The site on this GNAT-family acetyltransferase from Gammaproteobacteria poses a mixed chemical problem. A strand offers backbone groups for hydrogen bonding, while aromatic side chains lie nearby among polar and charged ones. A binder has to cover the greasy surfaces without leaving buried polar groups unpaired.

The target sequence is: MNGTIEISHLREFPQWVKTVAAWHHQEWLRSFRAGGERASREEVGADIREREHNLRAHFDTDPIPATFIAHLPSVAEEARVPVGSVSLVFYQFTKSRKPSEWVTNLFVEPEHRCRGVGQQLLNYIETYAEGHGLAQLRLYTRDKAAYYQKRDWTFTHNGLVQGNAVSVLEKRVGAER

The 75-residue minibinder starts as: MKIEITAKIPFKPGIYEFKVRLDGKPEKTFEVSHDYDGNPLVFAPEGISQETFIEVAREIEREYGLNFGVKPESQ

A model of the two together, with the target as the first chain:
């Protein structure tokens, strides 16, 4: 029990897939707006539908890819409130870069930020990865490198996503491996 | 700066390397993959500045007709 929030695999709450897809879409626009200031309503709808499809694909895989949802407990199950998410995925690379598992789509609802939800999601993912024998996690971020570095993530190199500079960071989990 | 793309080496569909020579120095490797959402990821080797990386990325886009989303350089 994680105090005031619980973290579950998103497949346990499939009714929240559209909510999570919308969160990821809005955060993408904020972070990686490409080619122009705005997308048409059709483009927005298509992106959200694609994100829903990808999130549902996580329901049938173990241990990864996986998406986890932070939510506020409630006496009535239907009154639970989703407040954040995080995903763990595998990216394939060439021999020049070690293939690894990647933390992506870390999001916390603005009203619940700065209250430890992001840290709890990161702790959960790191514990989940260690429990499944994964040794190292990576992530990229446009503007949050300092946040992760304070949490023992180490900068490794520069990248480009959607034409935007990102920092790539890594963290070893399960050091004895 | 003189940017020479000496090879494109495929690994899997959508995952490949570019070997790039900068000002005649030994080749460096720039890698392309995708994130889970299908966006192209391009990674520089260690020690390459972001400014140089953007120049290399533009040259790859131009030479190979690719789109990493790098904004056009102002005239």
């Amino acid at each position: 029990m994680n105090g005031t929030i619980e973290i579950s695999h998103l497949r346990e709450f499939p009714q929240w897939v559209k909510t999570v897809a919308a969160w990821h879409h809005q955060e993408w626009l904020r972070s990686f707006r490409a080619g122009g200031e705005r997308a048409s309503r059709e483009e927005v709808g298509a992106d959200i539908r694609e994100r829903e499809h990808n999130l549902r694909a996580h329901f049938d895989t173990d241990p990864i890819p996986a998406t986890f949802i932070a939510h506020l407990p409630s006496v009535a199950e239907e009154a639970r409130v989703p407040v954040g998410s995080v995903s763990l995925v595998f990216y394939q690379f060439t021999k020049s870069r070690k293939p690894s598992e990647w933390v992506t789509n870390l999001f916390v609802e603005p009203e619940h930020r700065c209250r430890g939800v992001g840290q709890q999601l990161l702790n959960y993912i790191e514990t989940y990865a260690e429990g499944h024998g994964l040794a190292q996690l990576r992530l990229y971020t446009r503007d949050k490198a300092a946040y992760y570095q304070k949490r023992d993530w180490t900068f490794t190199h520069n990248g480009l996503v959607q034409g935007n500079a990102v920092s790539v960071l890594e963290k070893r989990v399960g050091a004895e491996r | 700066m003189k940017i020479e793309i000496t090879a494109k080496i495929p690994f899997k569909p959508g995952i490949y390397e570019f070997k790039v020579r900068l000002d005649g120095k030994p080749e460096k490797t720039f890698e392309v993959s995708h994130d889970y959402d299908g966006n192209p990821l391009v990674f520089a080797p260690e020690g390459i500045s972001q400014e140089t990386f953007i120049e290399v990325a533009r040259e790859i886009e131009r030479e190979y007709g690719l789109n990493f989303g790098v904004k056009p350089e102002s005239q």

All structures and binding outcomes here are computed predictions, and none comes from an assay. Each variant makes one swap in the binder and is compared with the baseline, the best design up to that point.

L41E, in the binder's fourth strand, scores far below the starting design. The leucine lies against the target's Y91, Y140 and V161, and with glutamate there the binder can no longer be placed reliably. The likely cost is that of burying a carboxylate among largely nonpolar neighbours, and leucine stays.

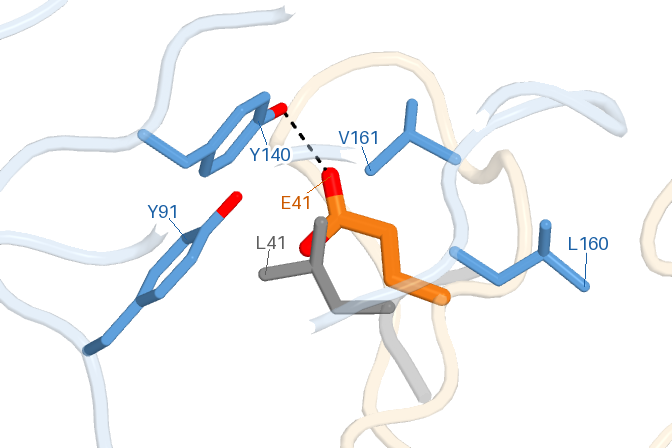
L41E beside target Y91, Y140, L160 and V161, with the old side chain gray, the new one orange and target residues blue. These views use one predicted model apiece and draw its polar contacts as dashes; some don't hold up in repeat predictions, and the text doesn't count them.

With E17Y, in the second strand, predicted affinity decreases sharply. The glutamate hydrogen-bonds to T94 and S96 of the target, while the tyrosine variant has no dependable bound structure. A bulky ring probably cannot reproduce the way a carboxylate meets those polar residues, so E17 is retained.

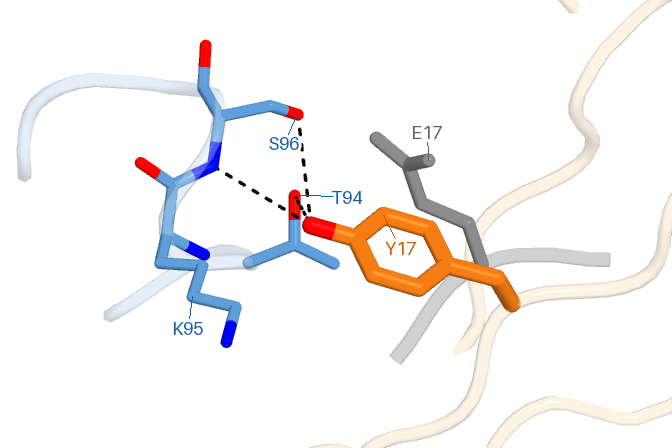
E17Y with target T94, K95 and S96.

F11W, in the first strand, scores level with the baseline. Phenylalanine touches target Q92 and T94, whereas tryptophan touches T94 and K95. Elsewhere, binder I15 loses target F93 and binder Y36 loses target N54. The larger ring seems to rearrange contacts for no net gain, and it is not adopted.

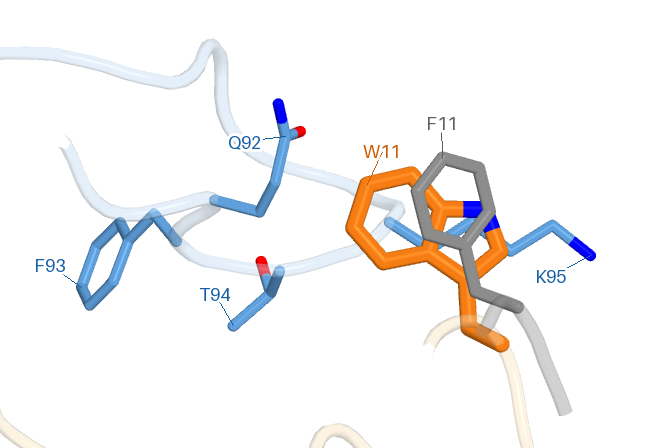
F11W alongside target Q92, F93, T94 and K95.

A57W, in the binder's helix, underperforms in silico. Alanine only grazes target L160, and the tryptophan variant does not settle into a trustworthy complex. There may simply be too little room for an indole here, and alanine remains.

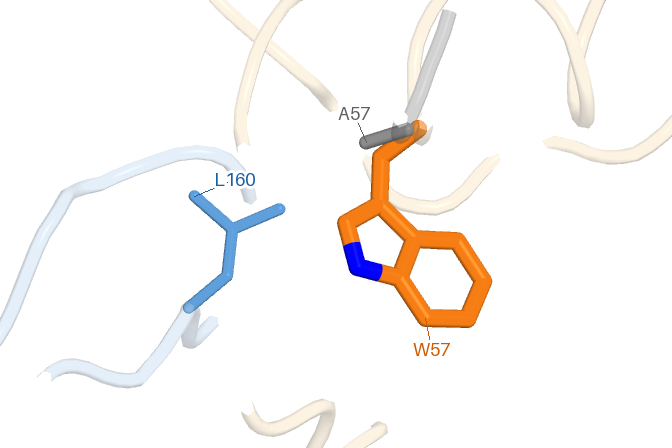
A57W near target L160.

F43L, in the fourth strand, is predicted to bind better and becomes the baseline. Phenylalanine contacts the target's F93, W102, H157, G159 and V168, of which leucine keeps only F93 and H157. Binder L41 also trades target V161 for F93, and binder Y36 loses its hydrogen bond to the backbone of target N54. Perhaps the smaller hydrophobe lets the strand seat more comfortably, since breadth of contact alone would have favored phenylalanine.

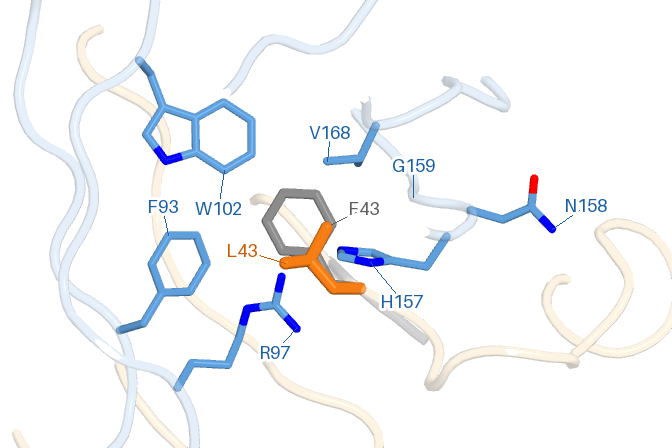
F43L among target F93, W102, H157, G159 and V168.

L43R, at the same position, makes the modelled interaction much weaker. Leucine rests on target F93 and H157, but arginine yields no convincing docked arrangement. This patch accommodates either phenylalanine or leucine, which suggests that it needs a nonpolar partner and cannot compensate a long, charged one. The baseline keeps L43.

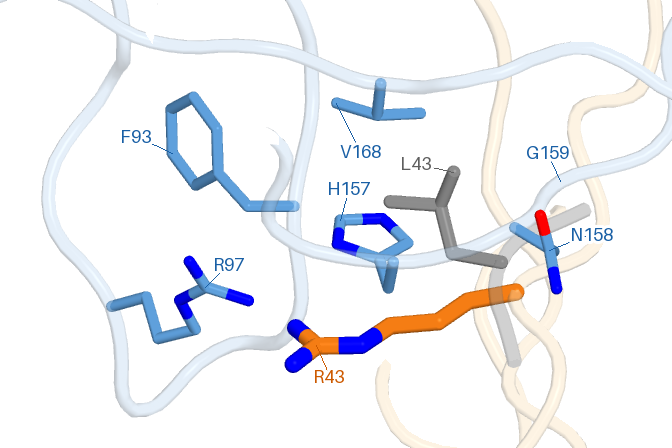
L43R with target F93, R97, H157 and V168.

G69Q, in a loop near the binder's C terminus, leaves predicted affinity about where it was. Glycine just brushes target Q162 and G163, while glutamine lies against Q162 and hydrogen-bonds to it. That bond may be worth little more than the bonds to water it replaces, and the swap is set aside.

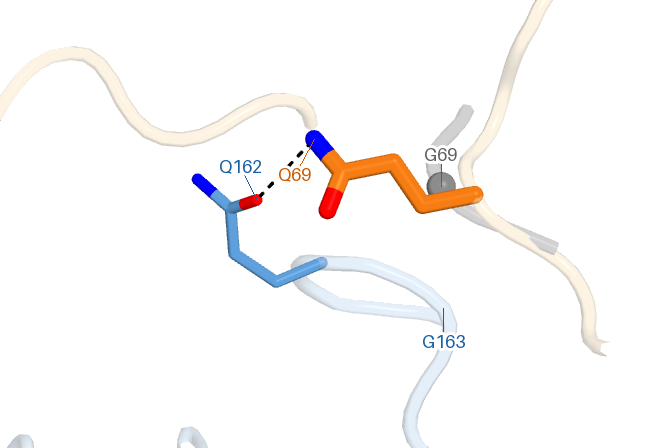
G69Q next to target Q162 and G163.

F68L, in the same loop, outperforms the baseline in silico and is carried forward with F43L. Both residues make the same main-chain hydrogen bond to target G163. At a distance, binder E17 gains contact with target T94, and binder N39 gains a hydrogen bond to target W28 and contact with V161, while binder Q50 loses its packing against target N158. These shifts may contribute, but the local contacts do not explain the improvement.

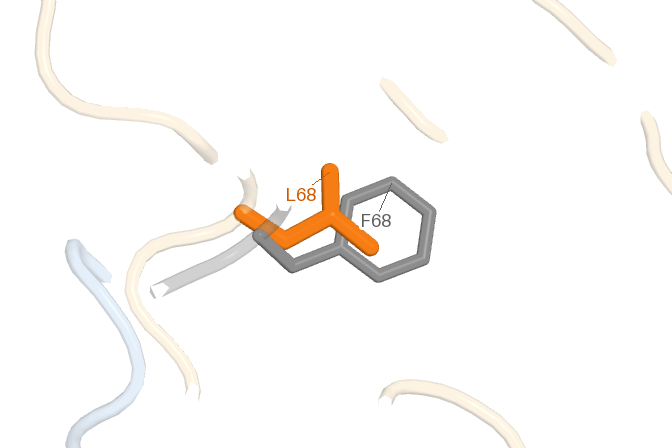
F68L, with no target residue close enough to be drawn.

L41E, now made on the baseline carrying F43L and F68L, is predicted to bind far worse. Here the leucine sits against target Y91 and F93, and glutamate again leaves the binding mode unresolved. Seeing this in both backgrounds strengthens the inference that the position needs a hydrophobic side chain, and L41 is kept.

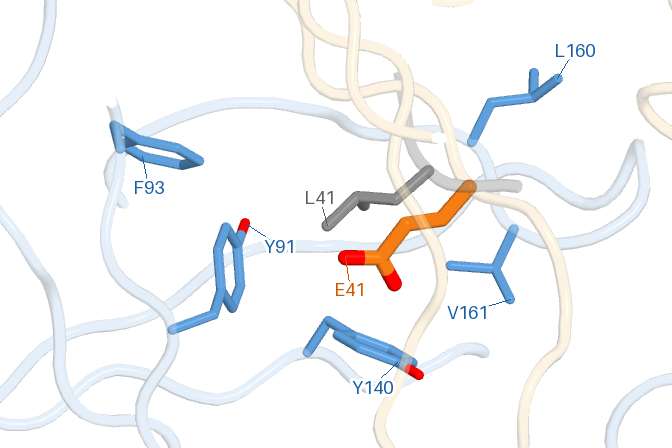
L41E amid target Y91, F93, Y140, L160 and V161.

With F53L, in the helix, predicted affinity increases, and the swap joins the baseline. Leucine covers the same stretch of target strand as phenylalanine: N158, G159 and L160. Nearby, binder Q50 gains packing and a hydrogen bond with target N158, and binder L43 picks up contact with target H157. A plausible reading is that the smaller side chain lets the helix settle more closely onto the strand.

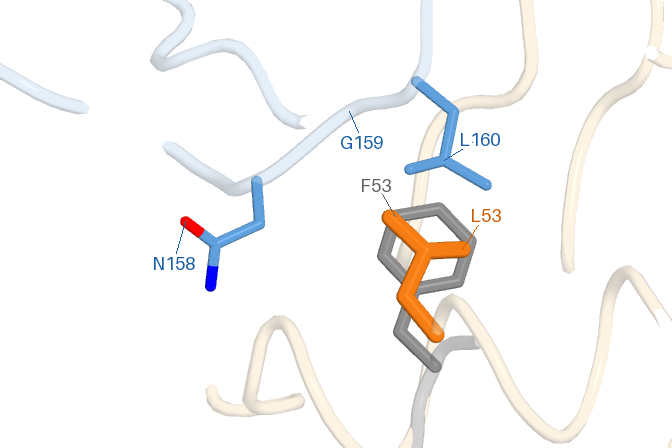
F53L against target N158, G159 and L160.

Y36E, in the loop between the third and fourth strands, scores about the same as the baseline. Tyrosine hydrogen-bonds to target H58 and touches H58, P65, V89 and Y91. Glutamate stays against V89 and Y91 but bonds to the target's Y91, T104 and N105. Binder L43 gains target W102, while binder D37 loses its bond to target N105 and binder N39 loses target W28 and V161. One polar network appears to replace another of similar value, and tyrosine stays.

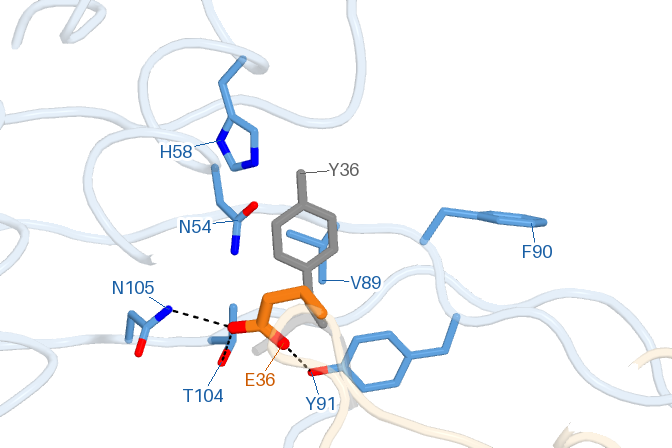
Y36E with target H58, V89, Y91, T104 and N105.

P40S, in the fourth strand, makes no appreciable difference to the modelled interaction. Both residues lie against target Q162 and pair with its backbone. Serine adds a further main-chain hydrogen bond to Q162, which binder N39 now touches too. The shared backbone pairing is probably what matters, and proline is retained.

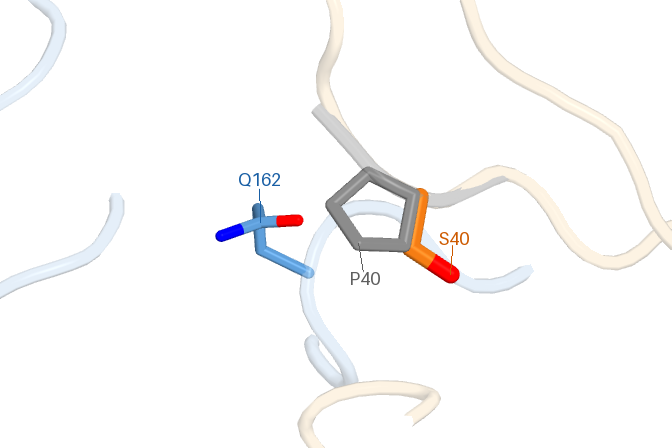
P40S beside target Q162.

L68Y, in the loop near the C terminus, is predicted to bind about as well as the baseline, which keeps leucine. The main-chain bond to target G163 is unchanged. Because tyrosine matches leucine where phenylalanine fell short, the earlier gain cannot be put down simply to removing an aromatic ring.

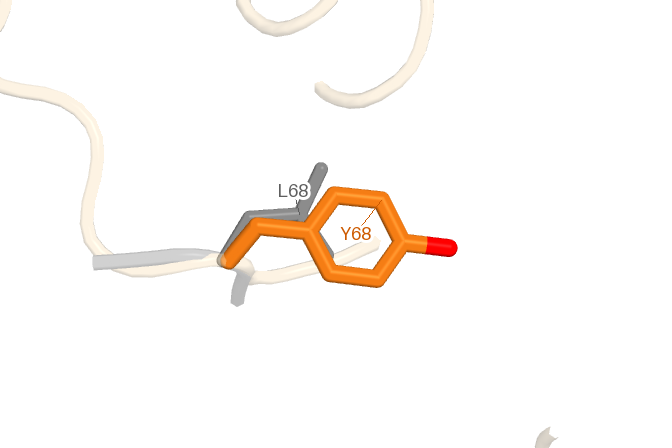
L68Y, with no target residue near enough to show.

I54V, in the helix, scores on a par with the baseline. Isoleucine leans on target L160, which the shorter valine hardly reaches. That contact appears to contribute little, though with nothing gained, isoleucine remains.

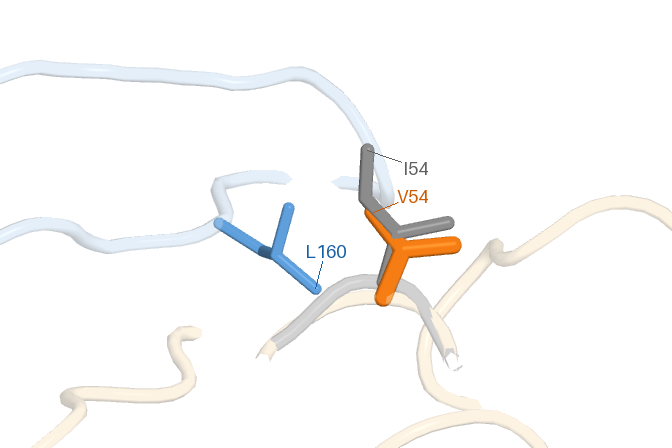
I54V near target L160.

After S33G, in the third strand, predicted affinity is essentially unchanged. Serine hydrogen-bonds to the backbone of target Q92 and touches F93, whereas glycine makes no persistent contact. Serine's bond may only just repay the cost of shedding water. The swap is not taken up.

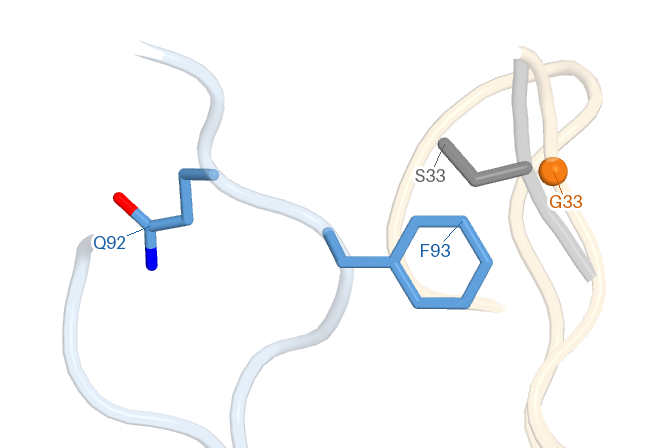
S33G with target Q92 and F93.

F11Y, in the first strand, neither outperforms nor underperforms in silico. In this baseline phenylalanine touches only target T94, and tyrosine extends that to F93 and K95. As with tryptophan, a different aromatic ring seems to serve equally well along this stretch, so F11 stays.

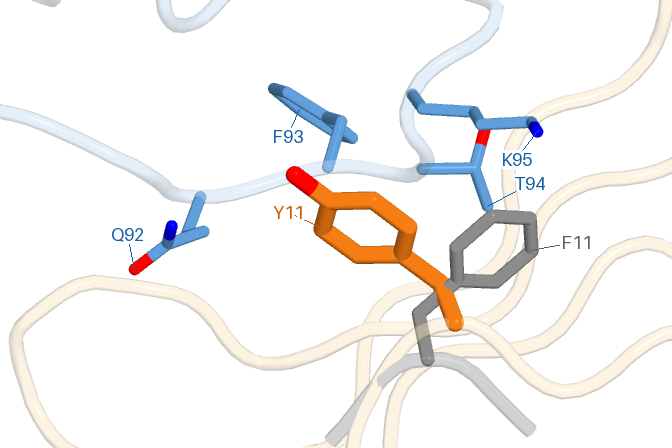
F11Y alongside target Q92, F93, T94 and K95.

D35W, in the third strand, scores far below the baseline. Aspartate fits against target Y91 and Y140 and hydrogen-bonds to Y140, while tryptophan scarcely meets Y91. The adjoining loop suffers too: binder Y36 loses its hold on target H58, and binder D37 loses its salt bridge to target R51. The indole probably cannot fit where the short carboxylate sits and displaces its neighbours, so D35 is kept.

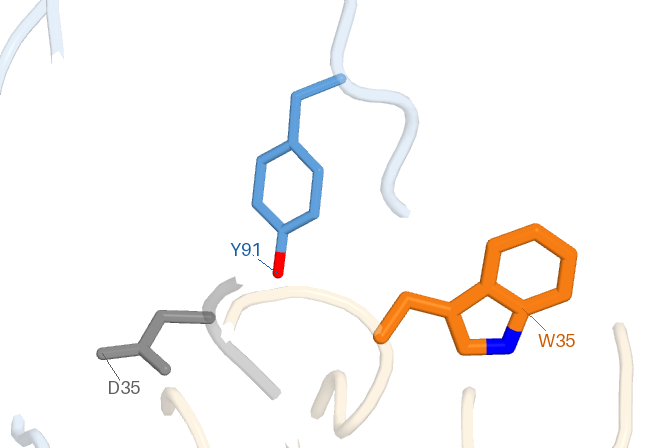
D35W near target Y91, with the old binder laid onto the new pose.

Q50M, in the helix, leaves the modelled interaction about as strong as before. Methionine preserves glutamine's contact with target N158 and A165 but gives up its hydrogen bonds to N158 and to the backbone of G159 and V166. Filling this space may matter more than bonding within it. Glutamine is retained.

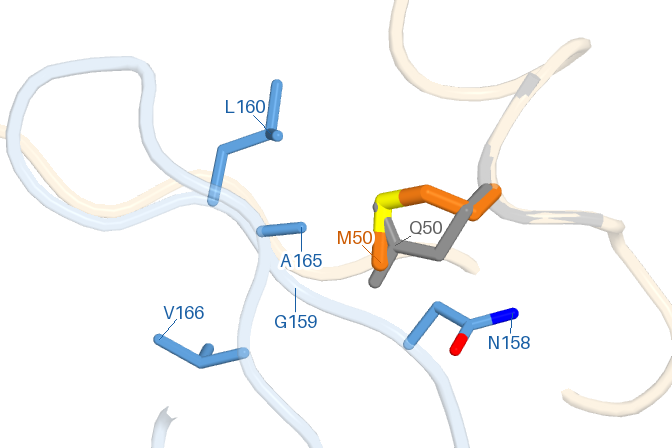
Q50M among target N158, G159, L160, A165 and V166.

The best design overall carries F43L, F53L and F68L. It is predicted to bind far better than the start, and its interface is modelled with confidence.

Its sequence is: MKIEITAKIPFKPGIYEFKVRLDGKPEKTFEVSHDYDGNPLVLAPEGISQETLIEVAREIEREYGLNLGVKPESQ

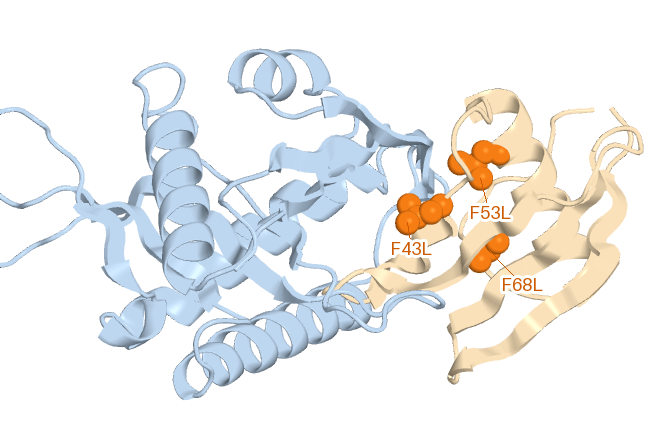
The final complex, with the target pale blue, the binder pale orange and the side chains that differ from the start as orange spheres.

The predictions favor a binder that lays its backbone along the target's N158 to G163 segment, here through binder P40, V42, A44, I48 and L68, and supports that pairing with moderately sized hydrophobic side chains. Leucine suits binder position 41 against target Y91 and F93. It is also preferred to phenylalanine at position 43, against target F93 and H157, and at position 53, over target N158 to L160. At binder position 68, leucine or tyrosine serves, for reasons the contacts leave open.

On the polar side, the models favor keeping the binder's acidic E17 by target T94 and D35 by target Y140, although each was compared only with a large aromatic. Binder positions 11, 33, 36, 40, 50, 54 and 69 tolerate the alternatives tried, even as hydrogen bonds come and go. What the predictions argue against is charge at the nonpolar positions, as with glutamate at 41 or arginine at 43, and bulky rings at binder positions 17, 35 and 57.